Biochemist: A phenylalanine sits in a loop of the target, between an arginine and a proline, beside a helix lined with leucines. That is part of the site on a recombinase family protein from Streptosporangium, and the binder is a nanobody, numbered sequentially along its chain.

The target sequence is: MTSPSELLDTSPTRAIGYMCIAADTDPVEIAQLREGISAYAAGKGLHLLDVLIDTSGAGTSAFAELIEALREQDASVVIVPAITHLARFPGLQQALIGLLKDARALVMEIVPQVIPLQHDGGQL

The starting nanobody is: QVQLVESGGGLVQPGGRLRLSCAASGFTSPIFMMQWYRQSPGTERELVAAIISSIGVADYGDSVKGRFTISRDNAKTTVYLEMNSLKPEDTATYYCSASVRGRDYWGRGTQVTVSS

Backbone model:
């Protein structure tokens, strides 16, 4: 009898959460963001390996650590609460998404900015 | 020890230009991002411009886009803010910041005053 388990690679896609918080952020809010990432991963069938927290308040100081973790853990998804957790300015957000793509990882947002795509409507 | 030292501030007429410099020294870990902030009395500190050190990609706040340019030297230890078409609204203390593995470092600031 053929082994059913050999026919399927059922390992869920591996993910790392990433969030940026201010140093004085309410611990309840931190716990809620962390729980939100965990629930999002479960709802999407992703294997959440870790949640990296950038406490710098100025941006993405832990981003190099994220890149290393993705490689070491063979992860291909980064979960963020919102894109602003990667960077404040849109140009920086796009640059960091590009760096993640170079590391073979895609960004998933829990609360996406779903506004009509003015620049991405098949022309960009 | 870690230092960020701003220079290049001063008094300038509306429509004028200034070039701010921020020299970084004493860092033992790679700087990921360098930034310029500004603050006027009685206001919140505002992010003006930032540059990702490894790839040189920069972006700007809407109020300065097209007028200000952030750049860095080849050694990536000095960041600059080229300020053109200055307006009275640009009057502020300008602070340099460096982001390093979840920690921010700040300079003491340099004053820019735009006035007739």
């Amino acid at each position: 009898m053929t082994s059913p388990s050999e026919l399927l690679d059922t390992s869920p896609t591996r993910a790392i959460g990433y969030m940026c918080i201010a140093a004085d952020t309410d611990p309840v809010e931190i716990a809620q963001l962390r729980e939100g990432i965990s629930a999002y991963a479960a709802g999407k069938g992703l294997h959440l390996l870790d949640v990296l927290i950038d406490t710098s308040g100025a941006g993405t100081s832990a981003f190099a650590e994220l890149i290393e973790a993705l490689r070491e853990q063979d992860a291909s998804v980064v979960i963020v609460p919102a894109i602003t957790h990667l960077a404040r300015f849109p140009g920086l957000q796009q640059a960091l998404i590009g760096l993640l793509k170079d590391a073979r990882a895609l960004v998933m947002e829990i609360v996406p900015q779903v506004i009509p795509l003015q620049h991405d409507g098949g022309q960009l | 020890q870690v230092q960020l030292v701003e220079s290049g501030g001063g008094l300038v007429q509306p429509g004028g230009r200034l070039r701010l410099s921020c020299a970084a020294s004493g860092f033992t870990s790679p700087i990921f991002m360098m930034q310029w902030y500004r603050q006027s009395p009685g206001t919140e500190r505002e992010l003006v411009a930032a540059i990702i050190s490894s790839i040189g990609v920069a972006d700007y706040g809407d109020s300065v886009k097209g007028r200000f340019t952030i750049s860095r030297d080849n050694a990536k230890t000095t960041v600059y803010l080229e300020m053109n078409s200055l307006k009275p609204e640009d009057t502020a203390t300008y602070y340099c910041s460096a982001s390093v593995r979840g920690r921010d470092y700040w300079g003491r600031g340099t004053q820019v005053t735009v006035s007739s």

Structural biologist: All structures and outcomes here come from computational prediction, not measurement. In the starting model, the nanobody's Phe32, Met33, Ile52, Ile55 and Val57 cover a largely hydrophobic patch that includes the target's Phe63, Leu92, Ala95, Leu96 and Leu99. Framework Leu47 lies against the target's Arg88 and that loop phenylalanine, Phe89, while CDR3 meets the target's Ser56 and Ser61.

Biochemist: The first candidate is F32G/V100R, in CDR1 and CDR3. How does it compare with its parent, the starting design?

Structural biologist: Computed binding goes down sharply. Phe32 rests on the target's Thr60, Phe63 and Leu96, whereas Val100 only grazes Ser61. The candidate has no reliable placement on the target. Losing the aromatic ring is a plausible cause, but the new arginine could contribute.

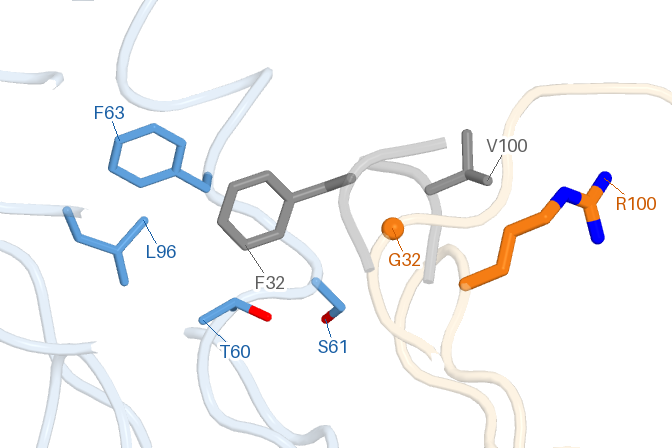
F32G/V100R near the target's Thr60, Ser61, Phe63 and Leu96, with old side chains gray, new ones orange and target residues blue. Each close-up shows one of several predicted models, with close polar atoms joined by dashes; the text follows the consensus of the predictions, so the two can differ.

Biochemist: What about F32I/D59Q?

Structural biologist: It scores far below the parent. Isoleucine keeps position 32 hydrophobic but lacks the flat ring. In CDR2, Asp59 touches the target's Phe89, Gly91 and Leu92 and hydrogen-bonds to the Gly91 backbone, and glutamine is longer and neutral. No convincing complex emerges, and either mutation could be responsible.

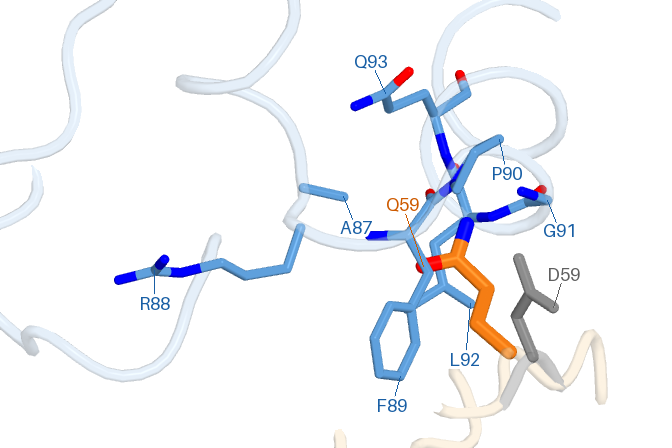
D59Q, laid onto the parent's pose, beside the target's Phe89, Gly91 and Leu92.

Biochemist: And D59S alone?

Structural biologist: That is expected to reduce affinity greatly, and the pose becomes uncertain. The target's Gly91 lies at the start of a helix, where free backbone NH groups often welcome a carboxylate. Serine can hydrogen-bond, but probably lacks the reach and charge to replace aspartate here.

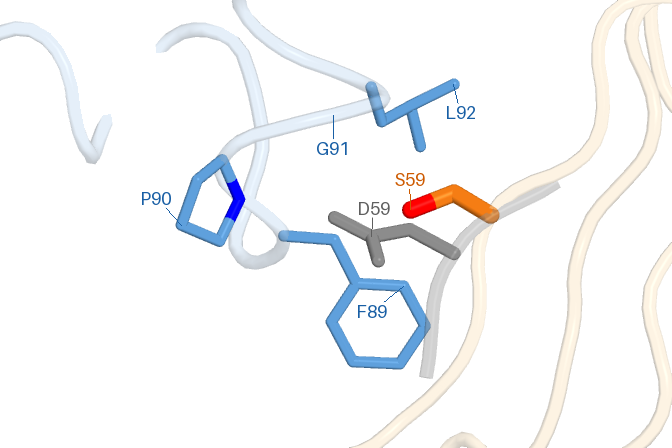
D59S beside the target's Phe89, Pro90, Gly91 and Leu92.

Biochemist: How does D59G/R101N fare?

Structural biologist: Predicted binding falls steeply, with no dependable pose. Glycine removes the side chain that bonds to the target's Gly91. Arg101, in CDR3, only brushes the target's Ser61, Glu65 and Glu68. Given the serine result, losing Asp59 could be enough, though the asparagine's effect cannot be separated.

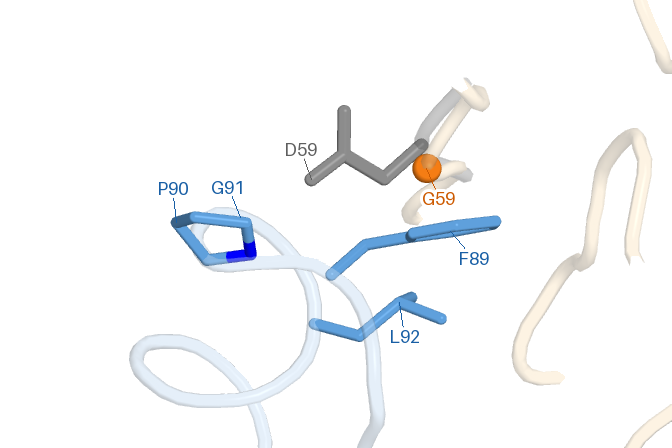
D59G beside the target's Phe89, Pro90, Gly91 and Leu92.

Biochemist: What does M33A do in CDR1?

Structural biologist: It is expected to enhance affinity, and this candidate becomes the parent. Met33 lies against the target's Leu92, while Ala33 contacts Thr60 instead. The binder's Gln35 also gains a hydrogen bond to Thr60, and Phe32 reaches the target's Ala64. I infer that the smaller side chain lets CDR1 settle more snugly against the Thr60 loop.

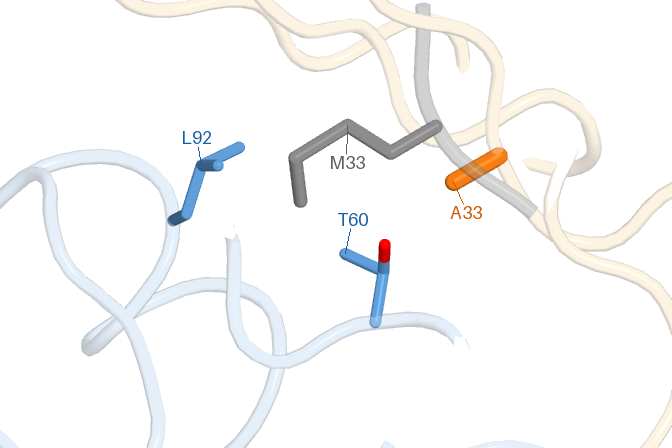
M33A with the target's Thr60 and Leu92.

Biochemist: Next door, what happens with F32S?

Structural biologist: Computed binding goes down. In this parent, Phe32 spans the target's Thr60, Phe63, Ala64, Leu96 and Leu99. Serine merely skims Thr60, Ser61 and Ala64. A small polar side chain seems unable to cover the hydrophobic surface the ring occupies, so Phe32 stays.

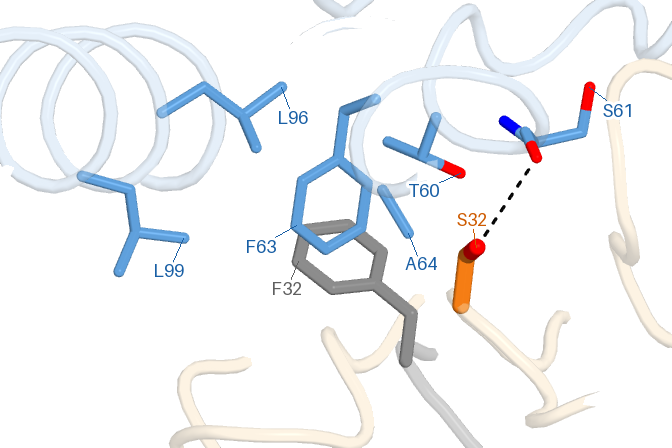
F32S among the target's Thr60, Phe63, Ala64, Leu96 and Leu99.

Biochemist: And I55N, in CDR2?

Structural biologist: It scores about level with the parent. Ile55 leans on the target's Leu99, which asparagine hardly reaches. Meanwhile the binder's Ala50 picks up the target's Leu92, and Arg101 picks up Ala64. Either the Leu99 contact matters little or those additions offset it. The parent keeps isoleucine.

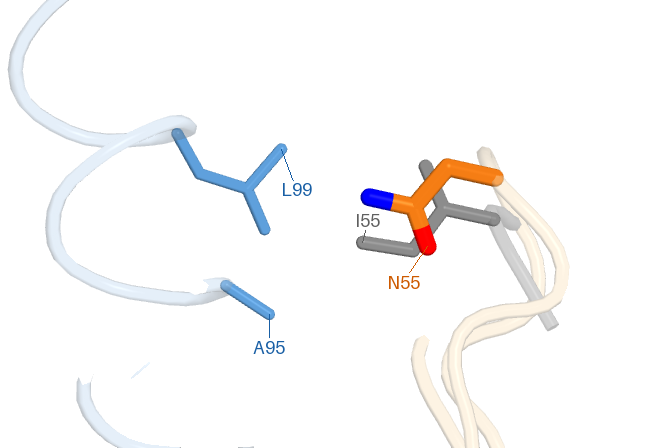
I55N near the target's Ala95 and Leu99.

Biochemist: What about the same substitution nearby, I52N?

Structural biologist: That candidate scores far below the parent and cannot be placed with confidence. Ile52 nestles against the target's Leu92 and Leu96. An amide there would presumably shed water without finding hydrogen-bond partners among the leucines, which may explain why this position is more sensitive than 55.

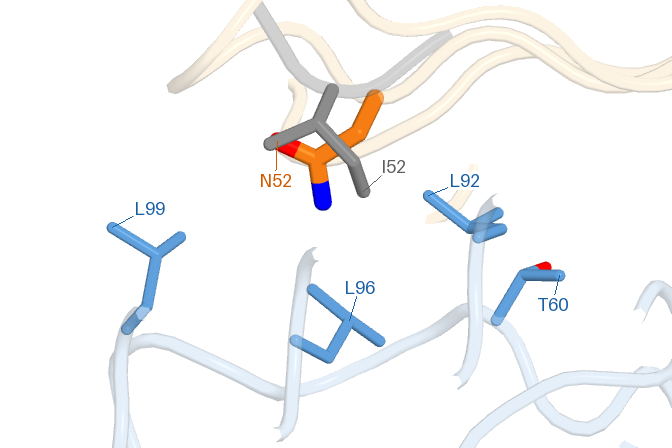
I52N near the target's Thr60, Leu92, Leu96 and Leu99.

Biochemist: Does P30L, in CDR1, change anything?

Structural biologist: Computed binding is essentially unchanged. Neither proline nor leucine makes a lasting contact with the target, and the loop apparently tolerates either. The mutation is not carried forward.

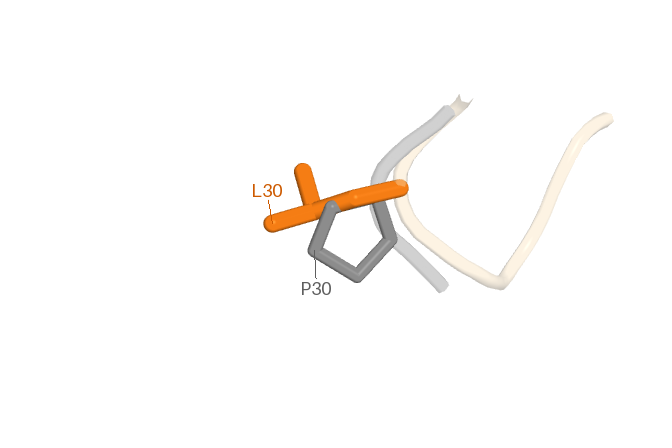
P30L, with no target residue close enough to be drawn.

Biochemist: How about Q35R/S99G, pairing CDR1 with CDR3?

Structural biologist: Computed binding goes up substantially, making this the new parent. Gln35 touches the target's Ala58 and hydrogen-bonds to Thr60. Arg35 keeps both and adds hydrogen bonds to the Gly59 backbone and to Ser61. Its long side chain and spread of donors suit a loop rich in oxygen atoms.

Gly99 gives up serine's hydrogen bond to the target's Thr60 and most of its contact with Ser61, and Phe32 loses Ala64. However, the binder's Arg101 now pairs backbone to backbone with Ser61, and Gly102 does so with Thr55. Glycine may make room for the arginine or let CDR3 adjust, but the credit belongs to the pair.

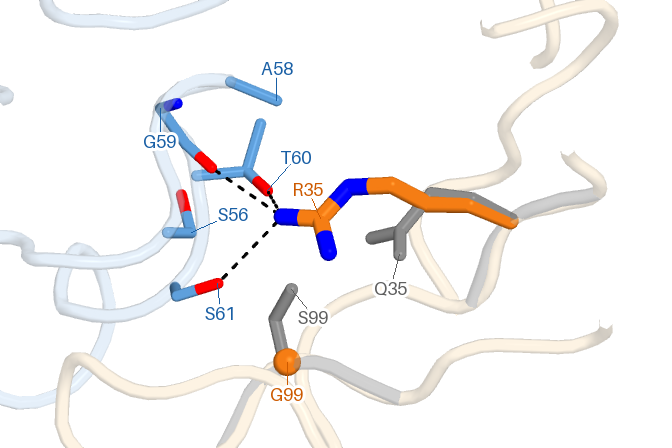
Q35R/S99G, with the old binder laid onto the new pose, beside the target's Ala58, Gly59, Thr60 and Ser61.

Biochemist: On that background, what does A33T do?

Structural biologist: It is expected to reduce affinity, so alanine stays. Both residues only graze the target's Thr60, and the contacts don't explain the difference. Since alanine also outscores methionine in the earlier background, space here may be limited.

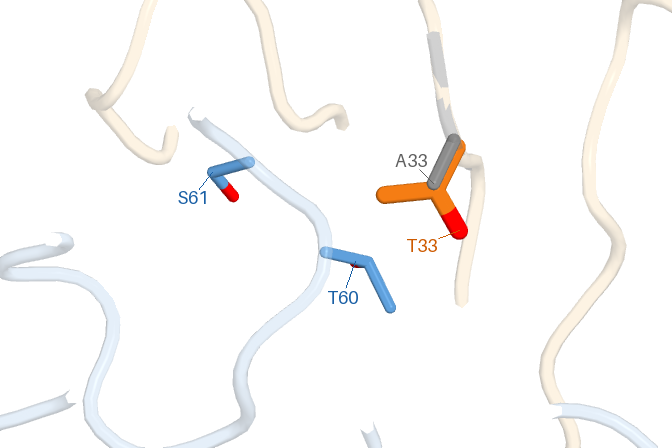
A33T near the target's Thr60 and Ser61.

Biochemist: And R35L?

Structural biologist: Predicted binding drops a long way. Leucine touches the target's Thr60 but cannot make arginine's hydrogen bonds to Gly59, Thr60 and Ser61. The backbone pairings of Arg101 with Ser61 and Gly102 with Thr55 also disappear, as does Leu47's contact with the target's Arg88. New packing by the binder's Phe32, Ala33 and Arg101 does not compensate. Arg35 appears to organize the polar side of the interface.

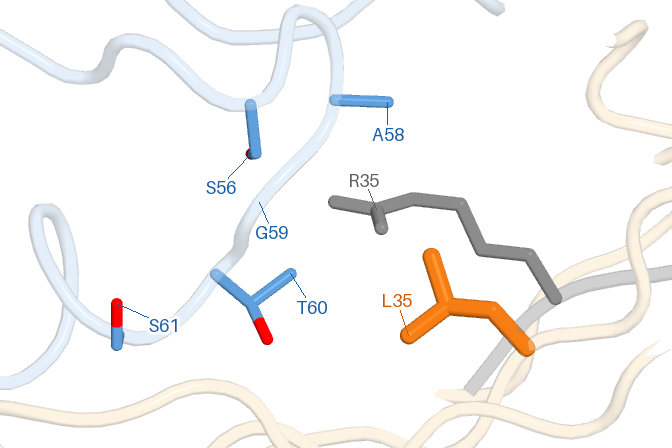
R35L beside the target's Ala58, Gly59, Thr60 and Ser61.

Biochemist: What happens with G99R/D104G, both in CDR3?

Structural biologist: The candidate scores far below the parent, with no trustworthy pose. Gly99 lightly touches the target's Ser61, while Asp104 rests on Ser56 and hydrogen-bonds to Ser61. Arginine could crowd the loop, and glycine removes a polar partner for it. Either or both may matter.

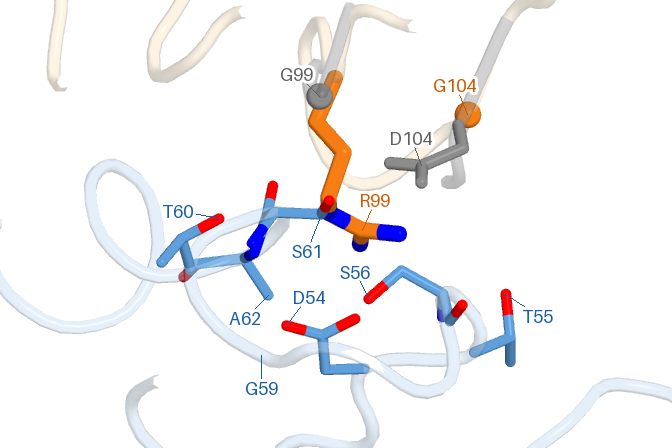
G99R/D104G, laid onto the parent's pose, near the target's Ser56, Thr60 and Ser61.

Biochemist: And G99L/G102Q?

Structural biologist: A large reduction in affinity is expected, and again the placement is uncertain. Gly102 forms backbone hydrogen bonds with the target's Thr55 and Ser61, a close approach that a side chain might disturb. Leucine also adds bulk at 99. These mutations suggest CDR3 has little spare room, without showing which position is responsible.

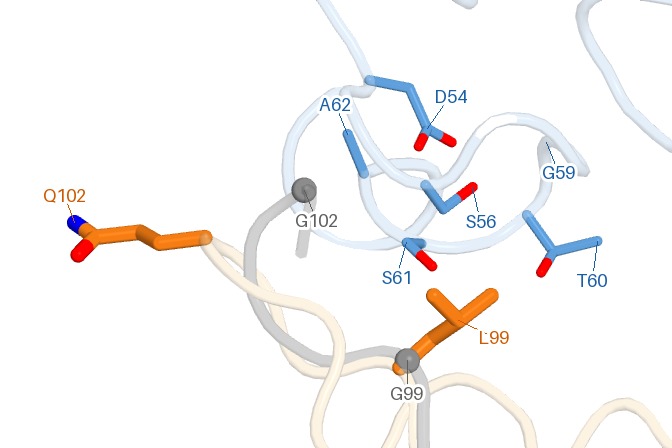
G99L/G102Q, laid onto the parent's pose, near the target's Ser56, Thr60 and Ser61.

Biochemist: What about R103S in the same loop?

Structural biologist: Computed binding goes down, so the parent stands. Arg103 only brushes the target's Thr55 and Ser61, and serine retains a faint contact with Ser61. So small a change hardly explains the result. Arginine might support the loop's shape or favor the nearby acidic surface, but that is conjecture.

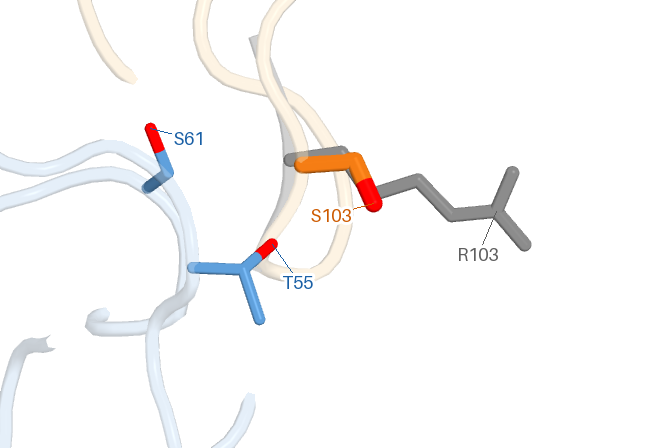
R103S near the target's Thr55 and Ser61.

Biochemist: How does D59W compare?

Structural biologist: It scores far below the parent and yields no credible complex. Tryptophan offers hydrophobic surface to the target's Phe89 and Leu92, but it is bulky and cannot mimic the carboxylate at the Gly91 backbone. Every candidate replacing Asp59 fares poorly in the predictions, which suggests a need for both its size and its chemistry.

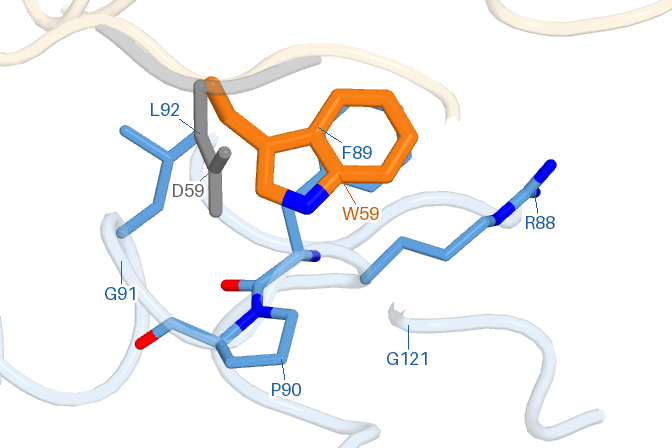
D59W, laid onto the parent's pose, beside the target's Phe89, Gly91 and Leu92.

Biochemist: And S53L, in CDR2?

Structural biologist: It is expected to enhance affinity, and the mutation is kept. Neither serine nor leucine contacts the target consistently, but the binder's Ala50 now meets the target's Phe89. Leucine may shift or steady CDR2 indirectly, though the contacts leave the mechanism open.

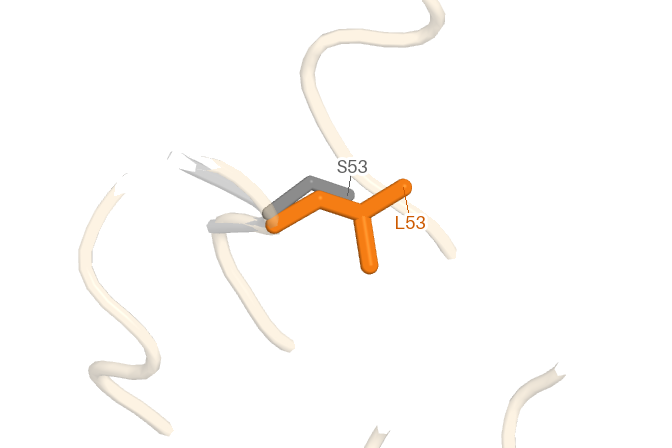
S53L, with no target residue close enough to be drawn.

Biochemist: Which design comes out best overall?

Structural biologist: That candidate, which carries M33A/Q35R/S53L/S99G. It scores far above the starting design and has a confidently predicted interface, including a salt bridge from its Arg101 to the target's Glu65.

Its sequence is: QVQLVESGGGLVQPGGRLRLSCAASGFTSPIFAMRWYRQSPGTERELVAAIILSIGVADYGDSVKGRFTISRDNAKTTVYLEMNSLKPEDTATYYCSAGVRGRDYWGRGTQVTVSS

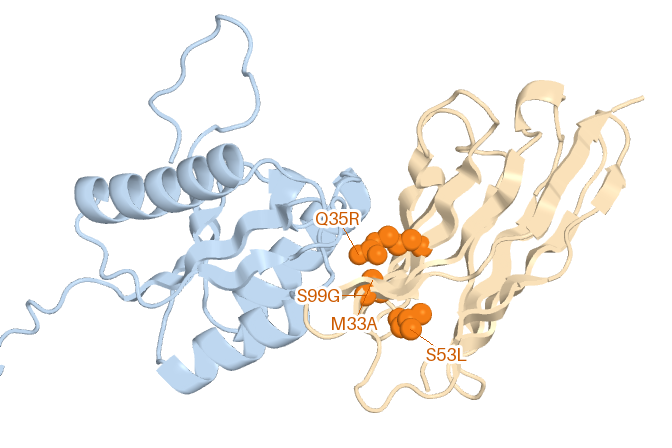
The final complex, with the target pale blue, the binder pale orange and side chains that differ from the start as orange spheres.

Biochemist: So what does this target want from a binder?

Structural biologist: The predictions favor hydrophobic cover for its helices and well-placed polar groups for its loops. On the helical side, that means an aromatic ring at binder position 32 against Phe63, Leu96 and Leu99, and an aliphatic side chain at 52 against Leu92 and Leu96. Aspartate at 59 meets the target's Gly91 backbone, with Leu47 and Ala50 against Phe89.

For the target's loop from Thr55 to Ser61, they favor arginine at binder position 35 and alanine at 33. They also favor a CDR3 that keeps Gly99, Gly102, Arg103 and Asp104, although the glycines and the aspartate are judged only through paired mutations. Leucine at 53 seems to help indirectly, while 30 and 55 tolerate the substitutions tried.

The predictions argue against replacing Asp59, putting small polar residues at 32 or 52, trading Arg35's hydrogen bonds for hydrophobic packing, and adding bulk where the binder approaches the target's Thr60 and Ser61.